The target is the antigenic cell wall galactomannoprotein of Conoideocrella luteorostrata.

Target sequence: MLVKSVLGAAVFAATALADLTSVNNALIKINKDIGSLNTTINGWDGQLFSAIPILAQSWGLEGTIKSGTKTADSSGPLNFDETLVIADSTADVAISAHSILANMVATKPKFDKIIVGTPFALGILKNLRNETAALATSIISKVPAELQPIAKELVGGIDADFAAAVKTYGG

Starting nanobody, numbered sequentially along the chain: QVQLVESGGGLVQAEGSLRLSCLVSGDISLVLFMGWYRQAPGKQREFVARISLLGRTKYADSVRGRFTISKDNSKKTLYLQMGSLQPEDTAVYYCRLLSFGSYWGQGTQVTVSS

Co-folded model of the target and the binder:
Amino acid sequence: MLVKSVLGAAVFAATALADLTSVNNALIKINKDIGSLNTTINGWDGQLFSAIPILAQSWGLEGTIKSGTKTADSSGPLNFDETLVIADSTADVAISAHSILANMVATKPKFDKIIVGTPFALGILKNLRNETAALATSIISKVPAELQPIAKELVGGIDADFAAAVKTYGG
Amino acid sequence: QVQLVESGGGLVQAEGSLRLSCLVSGDISLVLFMGWYRQAPGKQREFVARISLLGRTKYADSVRGRFTISKDNSKKTLYLQMGSLQPEDTAVYYCRLLSFGSYWGQGTQVTVSS
Repeated sequence: MLVKSVLGAAVFAATALADLTSVNNALIKINKDIGSLNTTINGWDGQLFSAIPILAQSWGLEGTIKSGTKTADSSGPLNFDETLVIADSTADVAISAHSILANMVATKPKFDKIIVGTPFALGILKNLRNETAALATSIISKVPAELQPIAKELVGGIDADFAAAVKTYGG
Repeated sequence: QVQLVESGGGLVQAEGSLRLSCLVSGDISLVLFMGWYRQAPGKQREFVARISLLGRTKYADSVRGRFTISKDNSKKTLYLQMGSLQPEDTAVYYCRLLSFGSYWGQGTQVTVSS
């Protein structure tokens, strides 16, 4: 039984090295897409046709988060040091997510003034929240068990920010 | 039980310097991040600087190049060296620590006069 156990451990170790880079790059990309979307929202004049970039970038962000979840799902377990790297990138996302979600709350009056603007924004917020939760679950499942409570604390603030924005938009 | 106590705030002239300290007390096994936030009157609390367990630092754009975050693990103390202070830096500064919970200090007032 020793040979089977040793072989399984070796295969498992070989797949883990690329996993950190892939998961971390997904988080960096998500953070960049959040920043771009937040800039677009800040520059929005509240008119219907000028909201098209908000829609497009929101769908792009959703896709980037979904791709990140697939990357995390196929990752092997992360060790302590790899988890610290992921935590740093996750903390950057949390800061950016807080900023854009606060900005969405502040921008609600502009969405209220356009036909179906508020229900549309609510739909975007709910979809992004669900995809963010799925990503968080996948990443946390790869984190060492002893670090999972800290990881949950770190990402829990992001969901709380989503919950506040969803509530503001009527959800 | 974890407590964070800030010190070093006060009144300073524009272009002056201050060093904030945050003493961490209590039973803490793992500190993932430590950082500084600030809240000016009538504004939301905003991020200032963060240092990770590995020593990586991050700064808000408004303070980059003027502020330096550091820590002394043996003294359980987080520092914020604030240089080239401007009236816009006037705020209550809060120390934050992320571990198996998120902990905040009570804040220390920094006032920059012109």

Everything said here about structures and binding comes from computed predictions, and none of it has been measured.

The first mutant carries L98R, in the nanobody's CDR3, and its predicted affinity is far lower than that of the parent sequence, the best design so far. In the parent, Leu98 rests against Glu153 and Leu154 on a target helix. Arginine might seem a natural partner for the glutamate, but the mutant cannot be placed reliably on the target. A likely reason is that a long, charged side chain is a poor neighbor for the nonpolar Leu154.

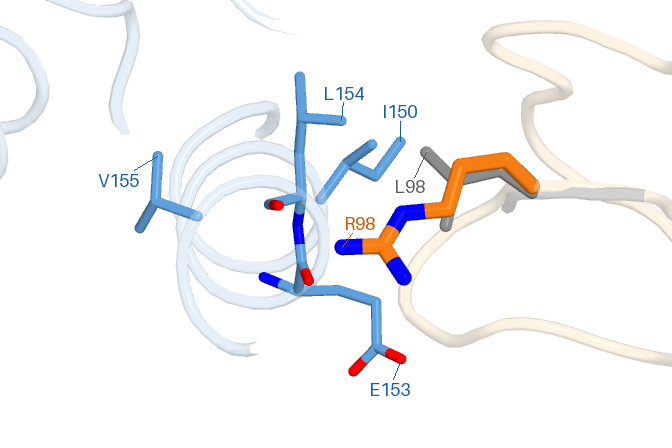
L98R laid onto the parent's pose near target Ile150, Glu153, Leu154 and Val155, with the old side chain gray, the new one orange and the target's residues blue. These views use one predicted model apiece and draw its polar contacts as dashes; the description keeps to bonds found in a majority of the models.

L98K, at the same position, also brings a large predicted loss. Lysine is slimmer than arginine, yet it too leaves the complex without a dependable model. Together, the two substitutions suggest that the nearby target Glu153 does not repay the cost of putting a charge where leucine makes a hydrophobic contact. The parent keeps Leu98.

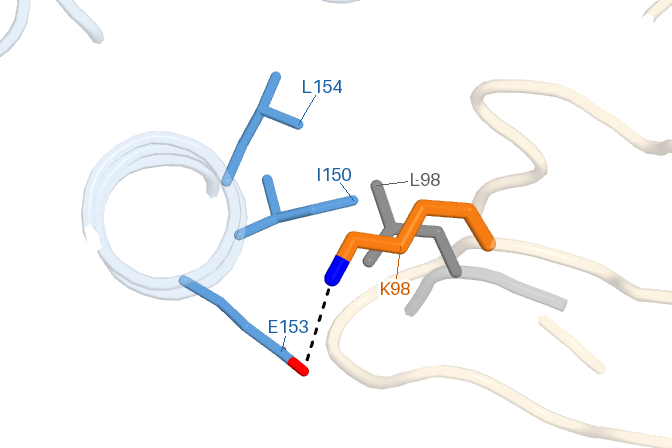
L98K beside target Ile150, Glu153 and Leu154.

With F100Y, further along CDR3, predicted affinity is essentially unchanged. Phe100 lies against the target's Pro149 and Ile150. Tyrosine preserves both contacts, and its hydroxyl adds a hydrogen bond to the backbone of target Glu146. Such a bond need not be a net gain, since both partners give up bonds to water in order to form it. The substitution is not carried forward.

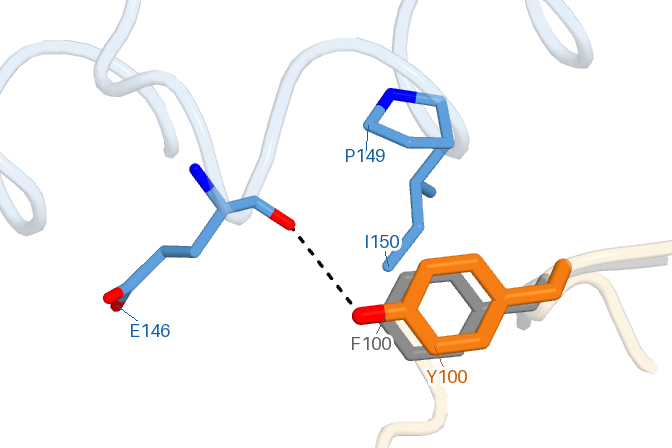
F100Y with target Glu146, Pro149 and Ile150.

In CDR2, L53M has a neutral predicted effect. The nanobody's Leu53 sits on a hydrophobic patch formed by target Phe80 and Leu84, and methionine reaches the same residues. The patch appears to accept either a branched or a straight nonpolar side chain of about this size. With nothing gained, the parent sequence stays as it is.

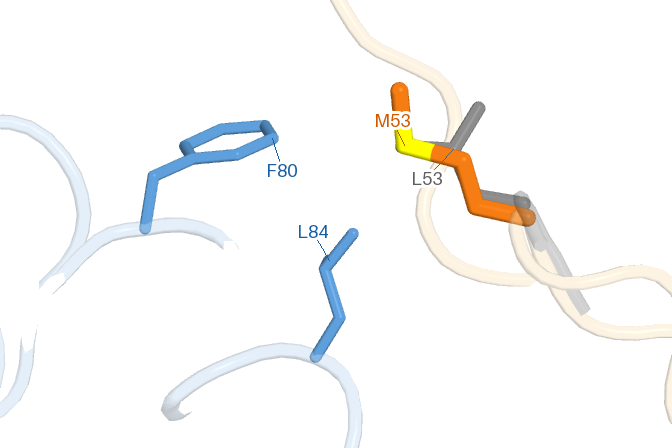
L53M against target Phe80 and Leu84.

The substitution L98I is predicted to weaken binding. Where leucine meets both Glu153 and Leu154 of the target, isoleucine only grazes Leu154. The two side chains have the same atoms, but isoleucine branches closer to the backbone, which probably puts its bulk in the wrong place to fill this space. Shape seems to matter here as well as hydrophobicity, and Leu98 remains.

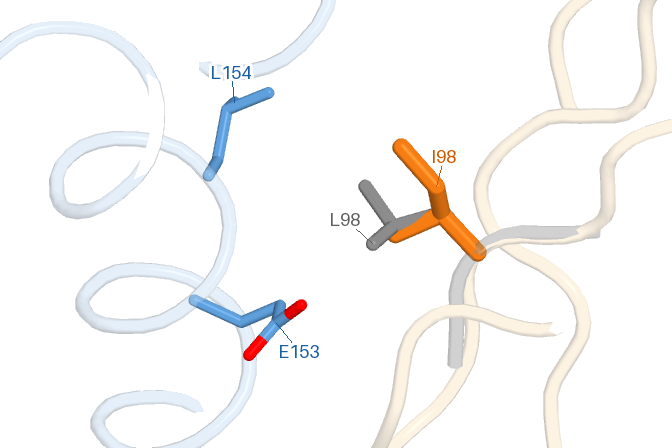
L98I near target Glu153 and Leu154.

When F33V is introduced into CDR1, the modelled interface deteriorates sharply. The parent's Phe33 spreads its ring over Ala87, Asp88 and Ala91 on a target helix, whereas the valine mutant finds no trustworthy binding position. Alanines leave a helix face low and open, so a partner needs a large side chain to cover it. Valine is presumably too short, and it is not adopted.

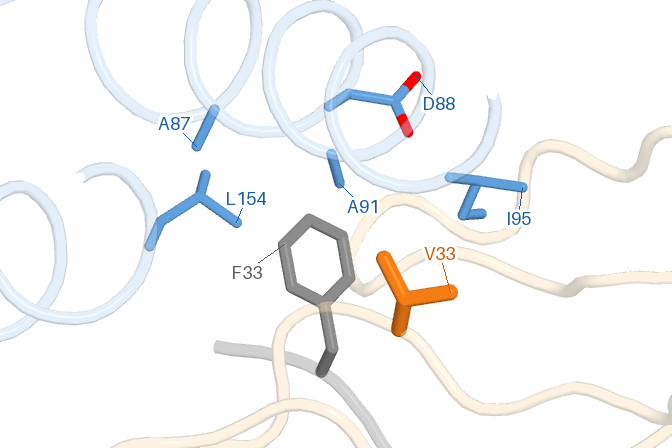
F33V with target Ala87, Asp88, Ala91, Ile95 and Leu154.

For F33M, predicted affinity is again much lower. Methionine is longer than valine and still nonpolar, but no convincing arrangement of the complex emerges. Length alone therefore seems insufficient to replace the phenylalanine contact with target Ala87, Asp88 and Ala91. A flat, rigid ring may cover that surface in a way a flexible chain cannot, and the parent retains Phe33.

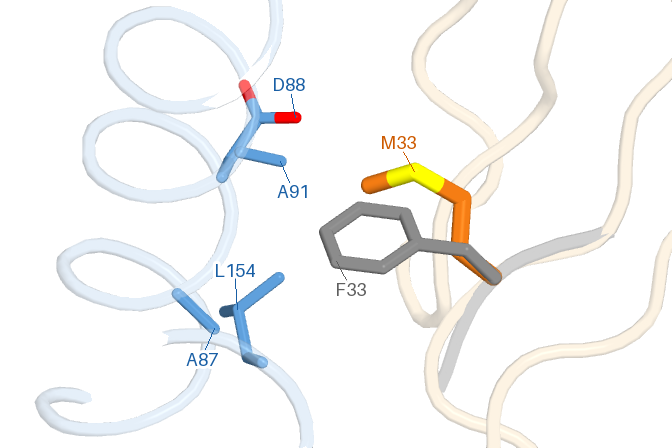
F33M superimposed on the parent's pose, near target Ala87, Asp88, Ala91 and Leu154.

Back in CDR3, S99F has a strongly negative predicted effect. The nanobody's Ser99 only brushes target Ile150, so a larger hydrophobic residue could in principle add contact. Instead, the mutant's placement on the target becomes uncertain. The ring may have no room here, or it may distort the loop that positions the nanobody's Leu98 and Phe100. A light contact does not necessarily mean there is space to fill, and serine stays.

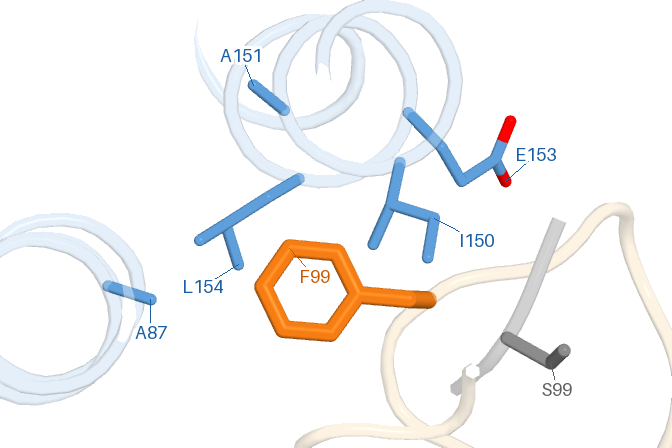
S99F laid onto the parent's pose, among target Ala87, Ile150, Ala151, Glu153 and Leu154.

A large predicted loss follows from L53S in CDR2. Leucine covers target Phe80 and Leu84, while the serine mutant yields no reliable bound model. Serine is small and polar and has little to offer those side chains. Since methionine is tolerated at this position, the likely requirement is enough nonpolar bulk to cover the patch, which the retained Leu53 supplies.

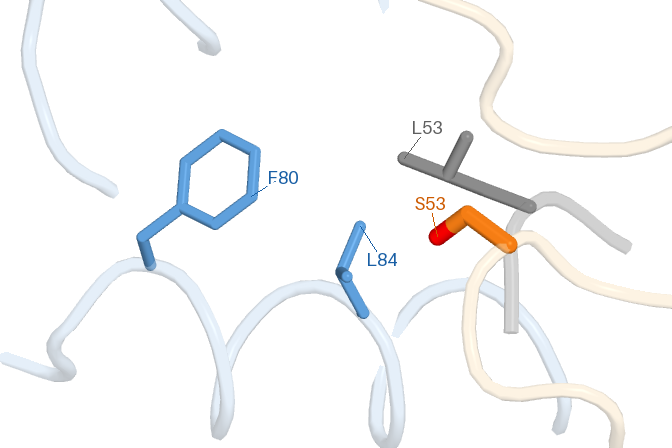
L53S beside target Phe80 and Leu84.

F100W is predicted to weaken binding severely. The parent's phenylalanine touches target Pro149 and Ile150, but with tryptophan the prediction no longer settles on a credible complex. Tyrosine, which extends the ring only at its tip, is accepted here, so the trouble may be the width of tryptophan's fused rings. The parent sequence is unchanged.

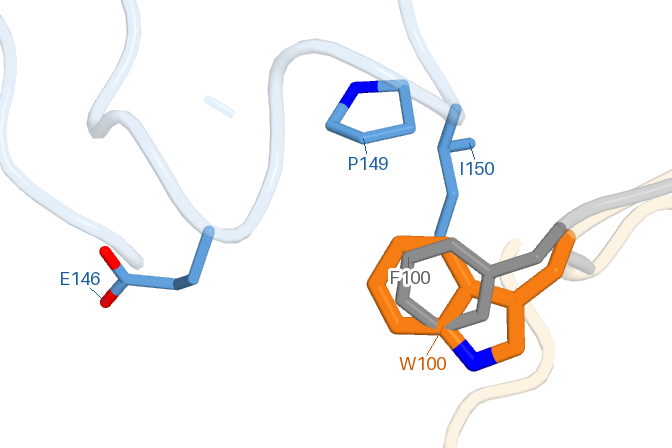
F100W with target Glu146, Pro149 and Ile150.

Predicted affinity is lower for L98W. Tryptophan still contacts target Glu153 and Leu154, as leucine does, but the damage appears elsewhere: the nanobody's Leu53 loses target Phe80, and its Phe100 loses target Pro149. The bulky ring seems to be accommodated by a shift of the nanobody that loosens other parts of the interface. Looking only at the substituted residue would miss this cost. Leu98 is kept.

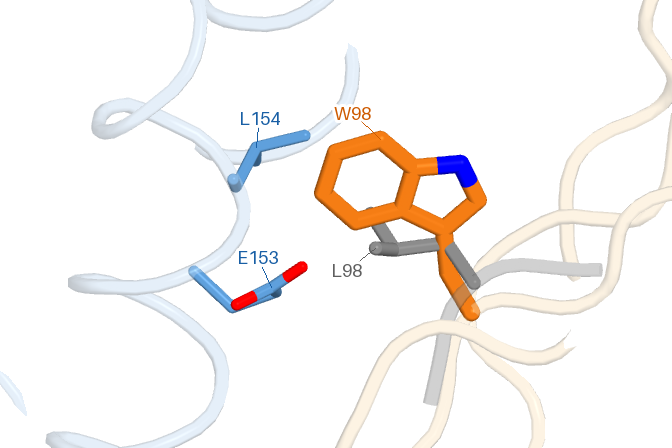
L98W against target Glu153 and Leu154.

The modelled interface also deteriorates with F33Y in CDR1. Of the target residues under the phenylalanine, tyrosine keeps Ala91 but loses Ala87 and Asp88. CDR2 adjusts too: Ser52 gains a hydrogen bond to target Asp88 and Leu54 reaches target Val85, while Leu53 leaves target Phe80. The added hydroxyl probably displaces the ring, and the new contacts do not appear to make up for those lost. Phenylalanine remains in the parent.

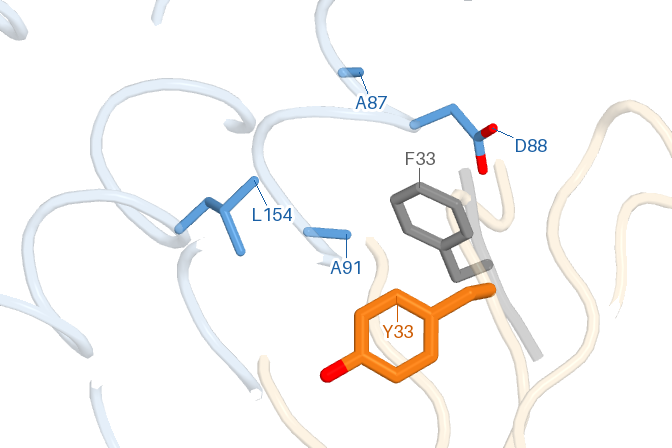
F33Y near target Ala87, Asp88, Ala91 and Leu154.

F100R, in CDR3, gives a predicted gain. Arginine keeps the contact with target Pro149 and gives up the one with Ile150, while the nanobody's Leu30 in CDR1 newly reaches target Leu147. No salt bridge from the arginine is seen, so the result cannot simply be assigned to charge. Removing the aromatic ring may let the nanobody settle differently against this part of the target. This mutant becomes the parent sequence.

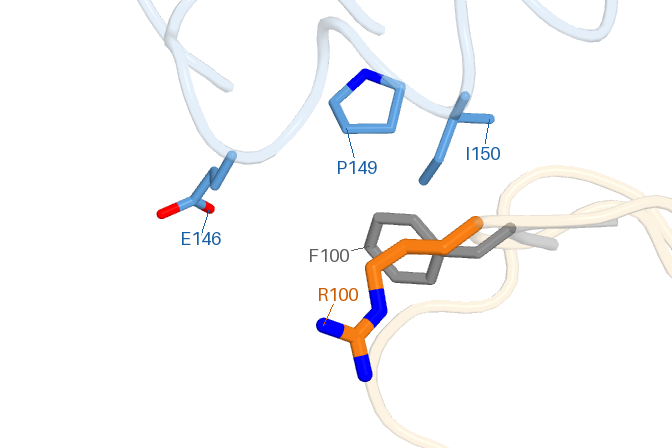
F100R with target Glu146, Pro149 and Ile150.

On this new background, S102A leaves predicted affinity about where it was. Ser102, in CDR3, lies against target Glu153 in the current parent. Alanine keeps that contact and also shows a hydrogen bond from its backbone to the glutamate. A backbone bond does not need a particular side chain, and the serine hydroxyl appears dispensable. With no clear advantage for alanine, Ser102 stays.

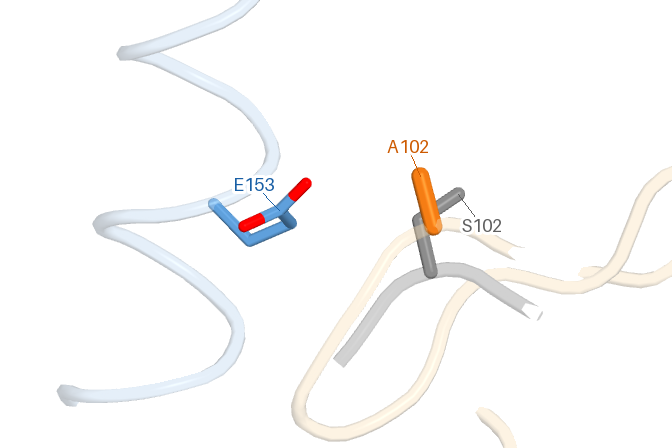
S102A next to target Glu153.

The CDR2 substitution L54P is predicted to strengthen binding. Proline touches target Leu84 just as leucine does, and the nanobody's Arg50 loses its salt bridge to target Asp88. These contacts do not explain the gain. One possibility is that proline, whose ring restricts the backbone, holds the loop in a shape suited to the target. L54P joins F100R in the parent sequence.

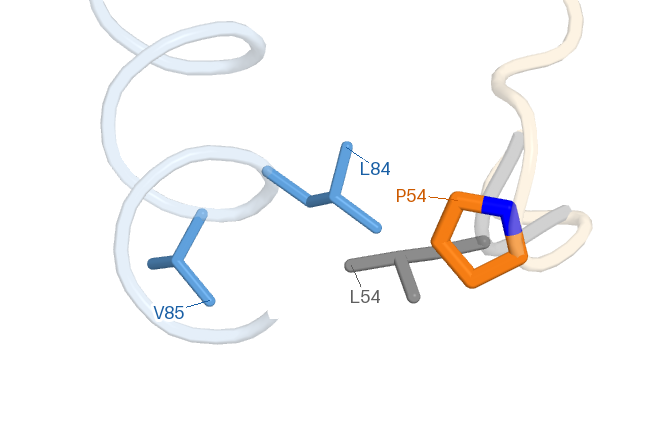
L54P beside target Leu84 and Val85.

Tested on the updated parent, F33V again produces a large predicted loss. Phe33 still covers target Ala87, Asp88 and Ala91, and replacing it with valine once more leaves the bound position unresolved. The substitutions in CDR2 and CDR3 evidently do not relieve the dependence on this CDR1 ring, which is retained.

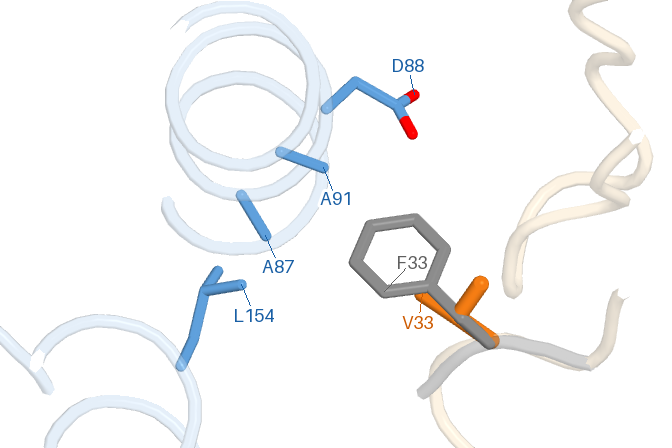
F33V overlaid on the parent's pose, with target Ala87, Asp88, Ala91 and Leu154.

For L30N, also in CDR1, the predicted effect is strongly negative. In the current parent, Leu30 nestles among target Phe80, Leu147 and Ile150, a wholly hydrophobic group. The asparagine mutant gives no dependable model of the complex. Asparagine is close to leucine in size, but its amide needs hydrogen-bond partners that these side chains cannot provide, which probably accounts for the loss. The parent keeps leucine.

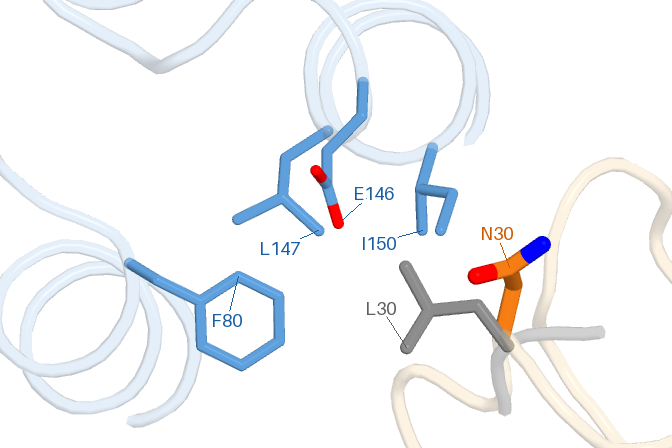
L30N laid onto the parent's pose, near target Phe80, Glu146, Leu147 and Ile150.

R100I makes no appreciable difference to predicted affinity. Isoleucine contacts target Pro149, as arginine does. Because an uncharged residue performs about equally, the earlier gain at this CDR3 position probably owes more to removing the aromatic ring than to adding a positive charge. Arg100 stays in the parent.

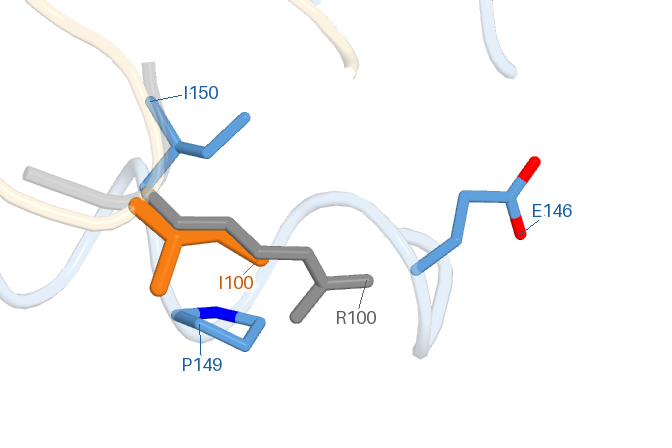
R100I with target Glu146, Pro149 and Ile150.

The best design overall is L54P/F100R. Its predicted affinity is far higher than that of the starting nanobody, although confidence in the modelled interface is only moderate.

Final sequence: QVQLVESGGGLVQAEGSLRLSCLVSGDISLVLFMGWYRQAPGKQREFVARISLPGRTKYADSVRGRFTISKDNSKKTLYLQMGSLQPEDTAVYYCRLLSRGSYWGQGTQVTVSS

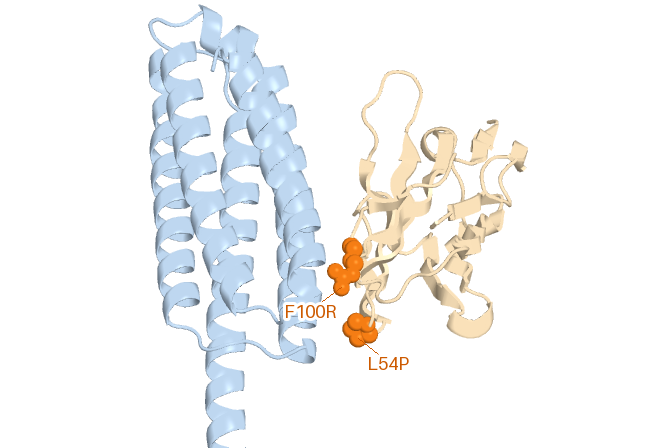
The whole final complex, with the target pale blue, the nanobody pale orange and the side chains that differ from the start shown as orange spheres.

Against this target, the predictions favor a binder that covers its helical surface with closely fitting nonpolar side chains. Nanobody position 33 does best with phenylalanine over target Ala87, Asp88 and Ala91, and even tyrosine falls short. Position 98 favors leucine against target Ile150, Glu153 and Leu154. Position 30 favors leucine among target Phe80, Leu147 and Ile150, and position 53 takes leucine or methionine on target Phe80 and Leu84.

Around these anchors, the predictions prefer proline to leucine at position 54, beside target Leu84, and a non-aromatic residue such as arginine or isoleucine at position 100, beside target Pro149. Position 102 accepts serine or alanine. In the final model, the nanobody's Arg50 and Lys58 form salt bridges with target Asp92, and its Arg56 with target Asp88, while its Leu32 touches target Ala87 and Ile150 and its framework Phe47 meets target Ile95. These positions were not varied, so their individual importance is unknown.

The predictions disfavor a positive charge or isoleucine at position 98, small polar residues at 30 and 53, valine or methionine at 33, and extra bulk in CDR3, whether tryptophan at 98 or 100 or phenylalanine at 99.